Student: The target is a bacterial EthD domain-containing protein, with this sequence: MIKLSVLYPNGDGITFDHDYYVQTHMPLVQDRLGDALKGVGVDRGVGGVGPGEPPAFVAAGHLMFDSVEDFQTSFGPHAAEIQGDVPNFTNATPTVVVNEVLV

The starting binder is this nanobody: EVQLVESGGGLVQPGGSLTLSCAASGFTFRLYIMAWYRQAPGKKRELVAAILLLNITKYMDSVKGRFTISRDNAKNSVYLQMNSLRAEDTAVYYCARIIDRNYNADSWGQGTLVTVSS

Predicted starting complex, target first:
Amino acid sequence: MIKLSVLYPNGDGITFDHDYYVQTHMPLVQDRLGDALKGVGVDRGVGGVGPGEPPAFVAAGHLMFDSVEDFQTSFGPHAAEIQGDVPNFTNATPTVVVNEVLV
Amino acid sequence: EVQLVESGGGLVQPGGSLTLSCAASGFTFRLYIMAWYRQAPGKKRELVAAILLLNITKYMDSVKGRFTISRDNAKNSVYLQMNSLRAEDTAVYYCARIIDRNYNADSWGQGTLVTVSS
């Protein structure tokens, strides 16, 4: 099982609409990816570890698949629509990480 | 606009080697499965090799051990190293962007001709 983590960096001038992300964007993603998508997580950044430290990421989305192939083949037909929706909730450029789920 | 431009085709003797290149533009290259197809005269296009995220590769049985697909995400390029070439490898080779579970492509290059002749 793999997990794609889409991490939205914090920074000066970064905006992020968490309500849109949770209520509109992520439901769009789930609808389009269908049964290929085995799990979803959505996070709001709350802080770093030190006192008063801001979060490194304002938000994160996590998408679970059985394989990289299942991700790429389910996402491909919908890539333009899903990626085209990103400006509706953020001006951040996300970092995408591909991990194997160990537990 | 999605563009795929192949190069590197030519005439080669049996047992010889050739490297095909494909330059891609107009899309988020690193997120897509990229592939090489080929079409011999009078035959259907057939999938030769595909490369996924994490450099996971797939090959048709007849080319395993002889052909190597690779990609360079910094250059938006995909390659096919063809070794131990045979007459049956003669075809037009196409770079393709794969979009679904059946490995259908939505974008193709112009093709590059490979001729293997004794």

Tutor: Every structure here, and every gain, loss or tie, is a computational estimate rather than a measurement.

Student: Numbering sequentially along each chain, what happens with the binder swaps I to N at position 33 and R to Y at position 101?

Tutor: The design comes out far behind in the prediction. I33 in CDR1 originally packs against the target's Q72, and R101 in CDR3 against its T73. The variant cannot be placed reliably, so its contacts offer no explanation. The starting sequence remains the incumbent, our best so far.

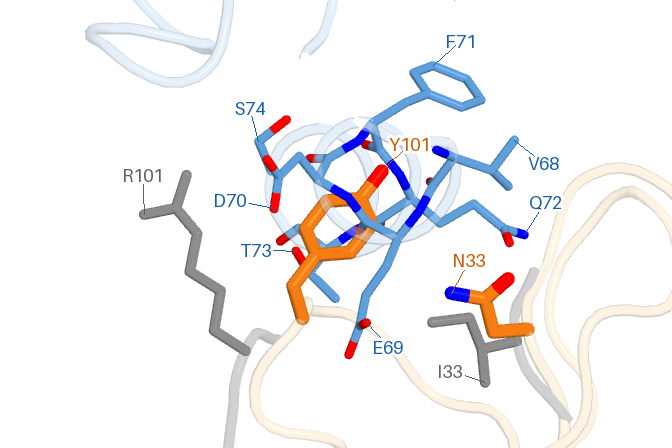
I to N at position 33 and R to Y at position 101, overlaid on the earlier pose near target Q72 and T73, with old side chains gray, new ones orange and target residues blue. Here and below, any dashes link polar atoms that lie close in one sampled model; the description keeps to bonds found in a majority of the models.

Student: What about L to Y at position 52 and K to N at position 58?

Tutor: These are expected to hurt badly. In CDR2, L52 rests against the target's E69 while K58 forms a salt bridge with it. Neutral asparagine cannot replace that charge, and tyrosine may crowd the site, though no dependable pose supports either idea.

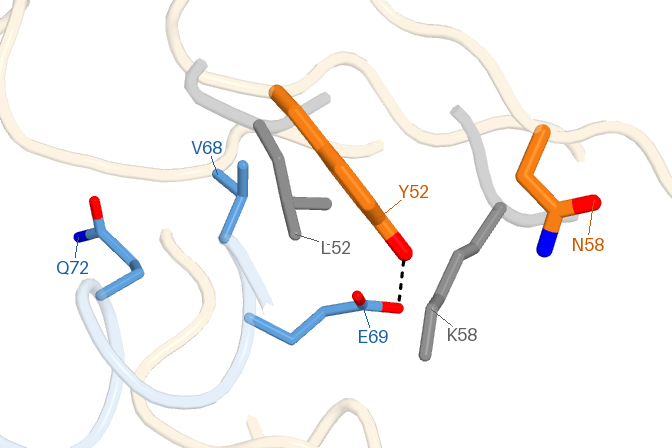
L to Y at position 52 and K to N at position 58, near target E69.

Student: And I to G at position 33 with Y to H at position 103?

Tutor: It underperforms severely in silico, with its placement uncertain. Glycine removes the side chain lying against target Q72, and histidine may not reproduce Y103's packing and hydrogen bonding with target E69.

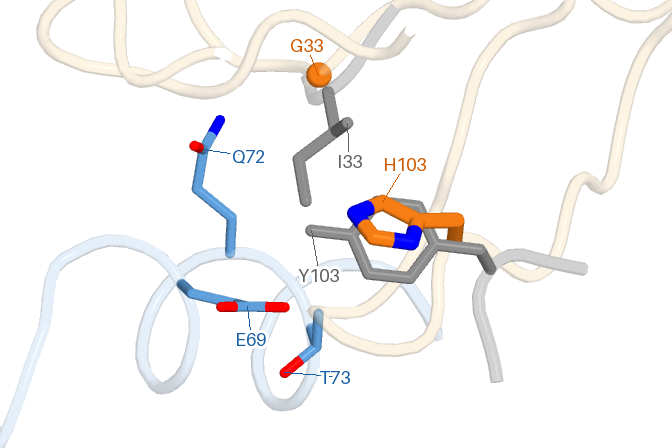
I to G at position 33 and Y to H at position 103, overlaid on the earlier pose near target E69 and Q72.

Student: Suppose I to G at position 33 accompanies D to K at position 100.

Tutor: That also falls far behind in the prediction, without a trustworthy pose. D100 only grazes target T73, so losing I33's packing is a plausible cause, but the charge reversal could contribute.

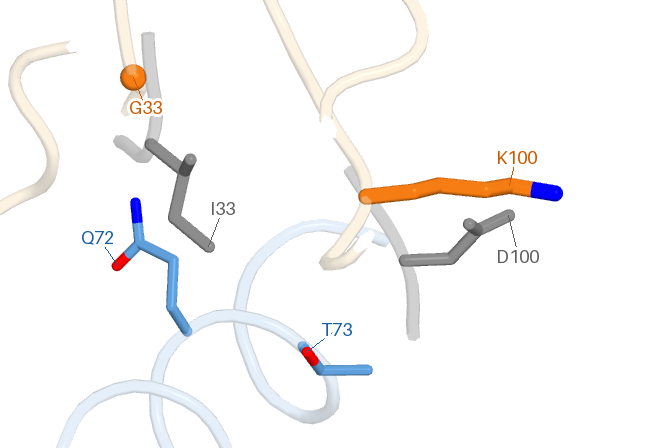
I to G at position 33 and D to K at position 100, near target Q72 and T73.

Student: How about T to I at position 28 and D to G at position 100?

Tutor: The pair is expected to hurt. Before and after, these positions merely brush target Q83 and T73, respectively. The binder's I56 even gains packing against target V68, so the contacts don't explain the decline.

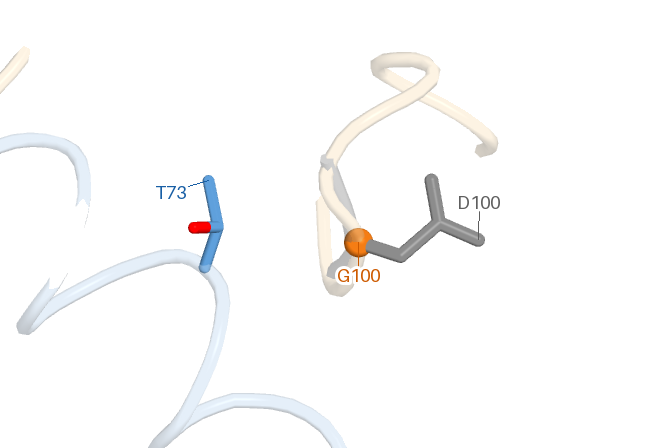
D to G at position 100, beside target T73.

Student: What of L to M at position 53 and R to K at position 101?

Tutor: This design comes out ahead in the prediction and becomes the incumbent. M53 keeps leucine's packing against target F71 and Q72 and the backbone hydrogen bond to Q72, though here it loses V68. K101 still lies against target T73. Flexible methionine may fit more comfortably, but neither swap can be credited alone.

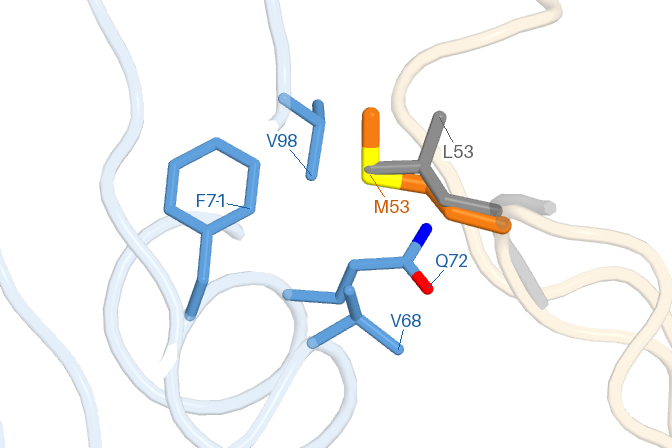
L to M at position 53, near target V68, F71 and Q72.

Student: Then M to L at position 53 with K to S at position 101?

Tutor: In silico, it greatly underperforms the new incumbent. Leucine regains target V68, and serine still meets target T73. Since the design differs from the start only at 101, I infer that a long, positive side chain suits that position better than serine.

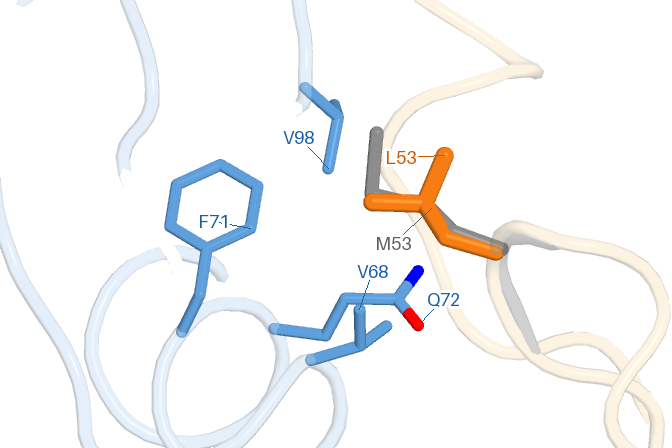
M to L at position 53, near target V68, F71 and Q72.

Student: What do L to E at position 52 and L to I at position 54 do?

Tutor: They are expected to hurt greatly, and no reliable pose emerges. L52 lies against target E69, where another negative charge could be repelled. Isoleucine's different branching might also disturb L54's fit against target V68.

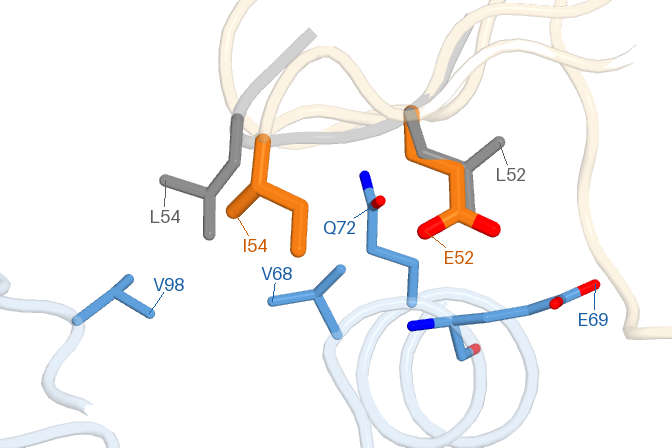
L to E at position 52 and L to I at position 54, overlaid on the earlier pose near target V68 and E69.

Student: And K to L at position 58 with I to V at position 99?

Tutor: The prediction puts it far behind. L58 loses the salt bridge to target E69 and finds no lasting partner. V99 settles against target P77, which I99 only skimmed, and binder Y32 gains target G76, but this packing apparently cannot replace the charge pair.

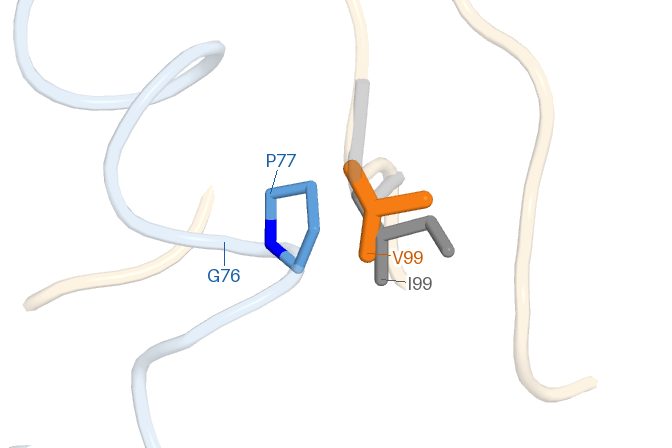
I to V at position 99, near target G76 and P77.

Student: How do R to G at position 30 and Y to F at position 32 fare?

Tutor: They outperform by a wide margin in silico, and both join the incumbent. Position 30 only grazes target Q72 either way. F32 keeps the packing against target A79 and adds a backbone hydrogen bond to Q72, while binder L31 gains target F71. Perhaps shedding the arginine side chain, the hydroxyl or both lets CDR1 sit better against this helical surface.

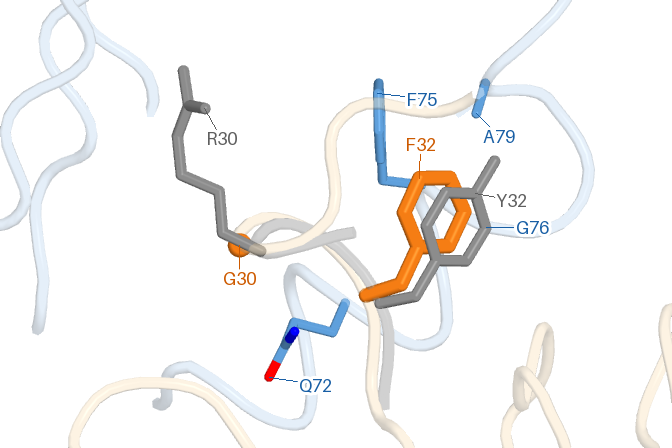
R to G at position 30 and Y to F at position 32, near target Q72 and A79.

Student: What about L to I at position 52 and I to V at position 99?

Tutor: That design comes out behind in the prediction. Position 52 still meets target E69, and 99 keeps the contact it now has with target G76. With partners unchanged, the cause is unclear, though side-chain shape may matter.

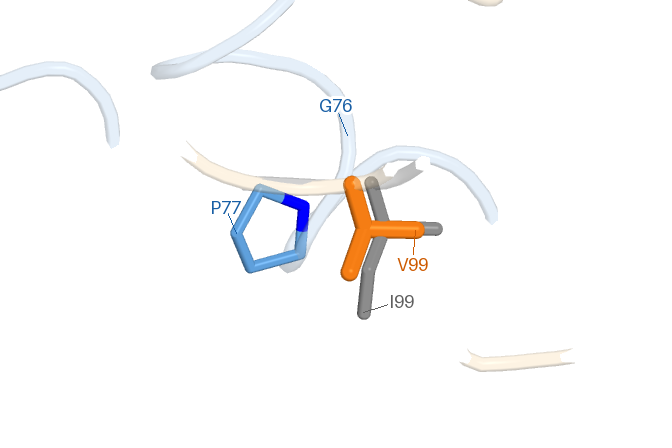
I to V at position 99, beside target G76 and P77.

Student: And I to L at position 33 with Y to V at position 103?

Tutor: It underperforms heavily in silico. Leucine retains only a glancing contact with target Q72, and valine loses both the hydrogen bond and the packing with target E69. Binder K101 sits more firmly against target T73, apparently too little compensation.

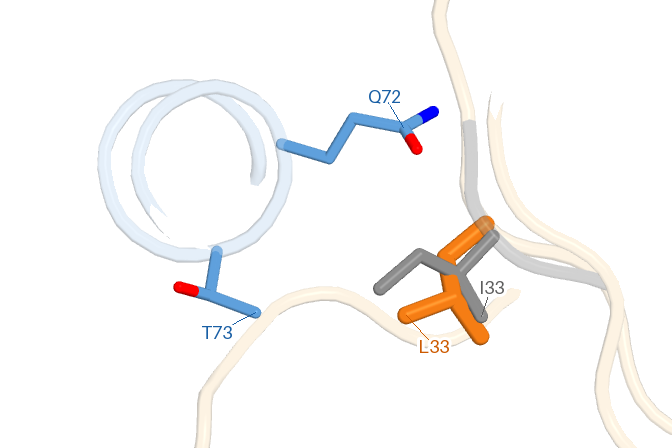
I to L at position 33, near target Q72 and T73.

Student: What follows from N to G at position 55 and N to G at position 102?

Tutor: The prediction is about level, so the incumbent stays. Neither position contacts the target consistently before or after, which probably explains the tolerance. Binder K101 gains packing against target T73 without evident benefit.

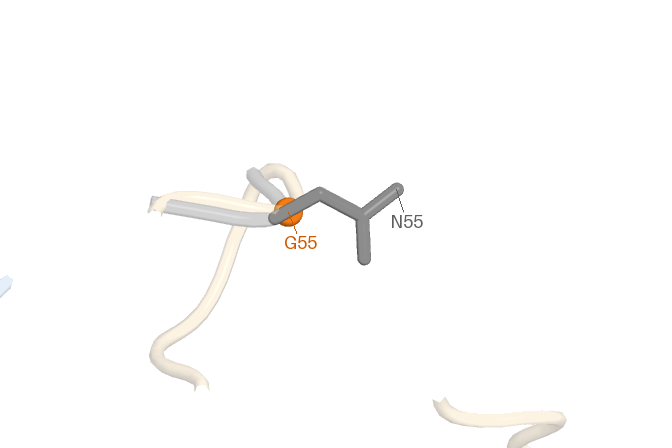
N to G at position 55, with no target residue close enough to draw.

Student: How about F to L at position 32 and K to R at position 58?

Tutor: Together they are expected to hurt considerably. R58 preserves the salt bridge to target E69. L32 keeps the backbone bond to target Q72 but loses A79, and binder I99 loses target G76. That suggests the aromatic ring supports local packing, although arginine may carry its own cost.

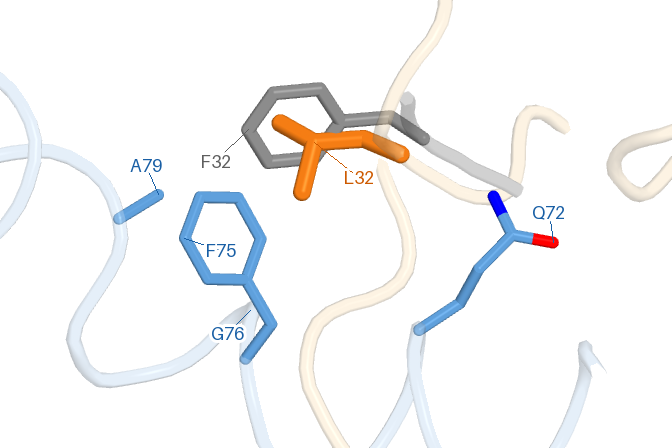
F to L at position 32, near target Q72, G76 and A79.

Student: And F to Y at position 32 with K to R at position 101?

Tutor: This lands far behind in the prediction. Where K101 only brushes target T73, arginine packs against it and forms a salt bridge with target D70. But CDR1 suffers: position 32 loses target A79, L31 loses target F75, and T28 loses its hydrogen bond to target Q83. Those losses seem to outweigh the added charge pair.

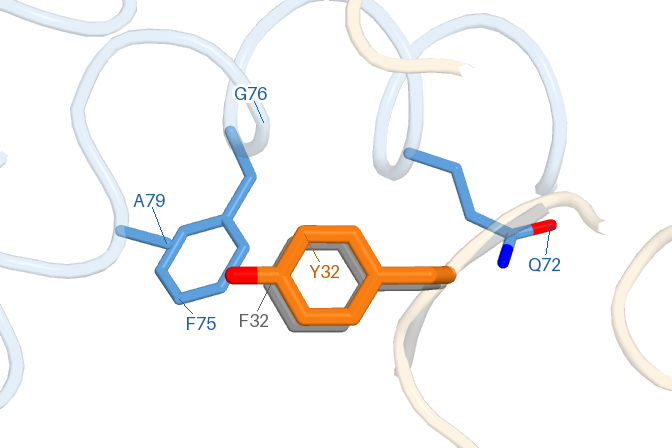
F to Y at position 32, near target Q72, F75 and A79.

Student: What of I to Y at position 99 and Y to H at position 103?

Tutor: In silico, the design underperforms sharply. Y99 reaches target P77 as well as G76. H103 still hydrogen-bonds to target E69 but no longer packs against it, so tyrosine's larger ring may matter there. Bulk at 99 could also be costly.

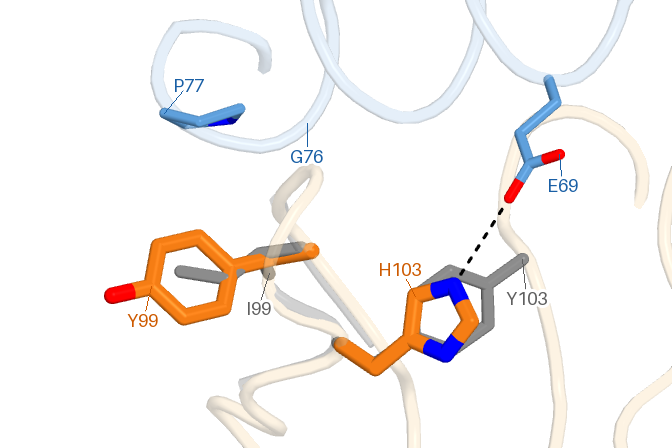
I to Y at position 99 and Y to H at position 103, near target E69, G76 and P77.

Student: Suppose the swaps are T to Y at position 28 and I to K at position 99.

Tutor: It roughly ties in the prediction, leaving the incumbent in place. Y28 trades the hydrogen bond to target Q83 for light contacts with Q83, P94 and V96. K99 packs against target P77 instead of G76, and binder K101 gains packing against target T73. These positions may be tolerant, or the effects may cancel.

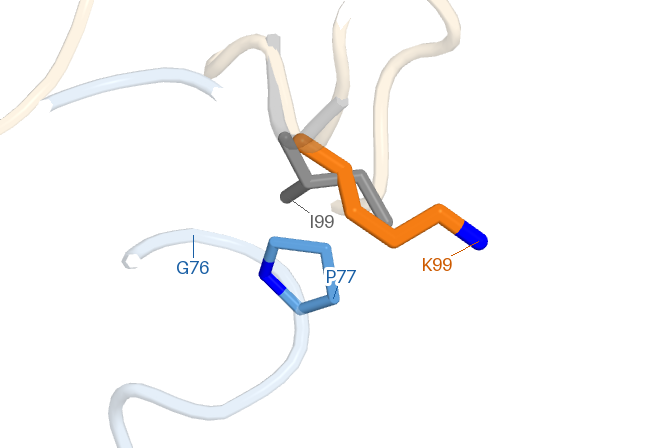
I to K at position 99, near target G76 and P77.

Student: And T to N at position 28 with I to L at position 33?

Tutor: That pair is expected to hurt a great deal. N28 loses the hydrogen bond to target Q83, and L33 only skims target Q72 and T73. The previous design loses the same bond and stays level, which makes I33's lost packing against Q72 the likelier cause.

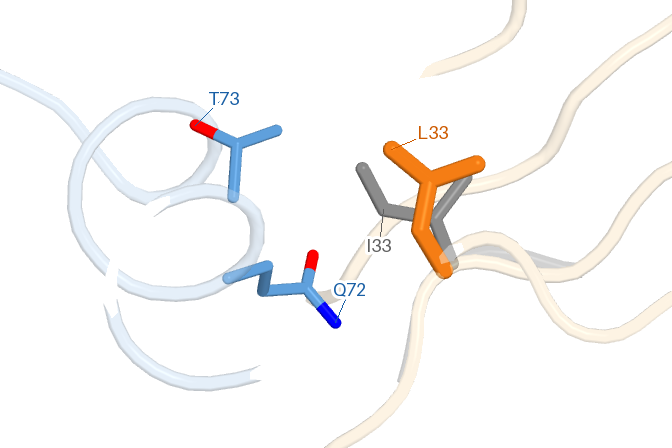
I to L at position 33, beside target Q72 and T73.

Student: What about L to Y at position 31 and M to V at position 53?

Tutor: It comes out far behind in the prediction. Y31 adds target A79 and V96 but loses its backbone bond to Q72, while V53 misses target V68, which M53 reaches in the incumbent. Binder G30 gains a backbone bond to Q72, and F32 shifts from A79 to target G76 and P77. Binder L54 and I99 lose V68 and G76, respectively. The larger tyrosine may displace its neighbors, or valine may be too short.

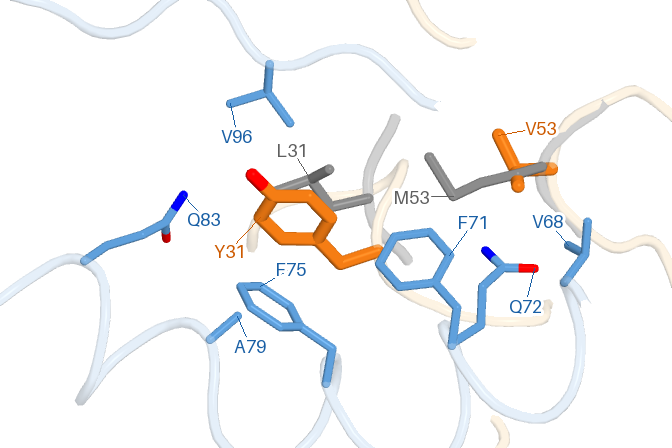
L to Y at position 31 and M to V at position 53, near target V68, F71, Q72, F75 and A79.

Student: Which design is best overall?

Tutor: The incumbent, far ahead of the start in the prediction and with a confidently modelled interface. It carries R to G at position 30, Y to F at position 32, L to M at position 53 and R to K at position 101.

Its sequence is: EVQLVESGGGLVQPGGSLTLSCAASGFTFGLFIMAWYRQAPGKKRELVAAILMLNITKYMDSVKGRFTISRDNAKNSVYLQMNSLRAEDTAVYYCARIIDKNYNADSWGQGTLVTVSS

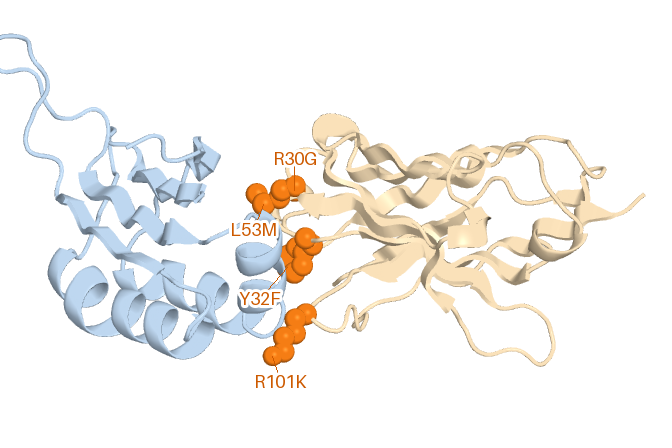
The whole final complex, with the target pale blue, the binder pale orange and side chains differing from the start as orange spheres.

Student: So what does this target want from a binder?

Tutor: The predictions favor closely fitted hydrophobic side chains along its helical surface: binder L31 against target F71 and F75, F32 against A79, M53 against V68 and F71, and L54 against V68. Target Q72 is central, with backbone hydrogen bonds involving binder positions 31, 32 and 53 and packing from I33. Around target E69, they favor leucine at 52, positive lysine at 58 and a tyrosine at 103 that both packs and hydrogen-bonds. Glycine at 30 and lysine at 101 belong to the favored combination, while 55 and 102 appear tolerant, as may 28 and 99 for some swaps.

Because the swaps come in pairs, individual preferences remain inferences. Still, the predictions argue against replacing I33, shrinking the rings at 32 or 103, enlarging 31, removing the charge at 58 or placing an acid beside target E69. New contacts are not expected to help when they cost these existing ones.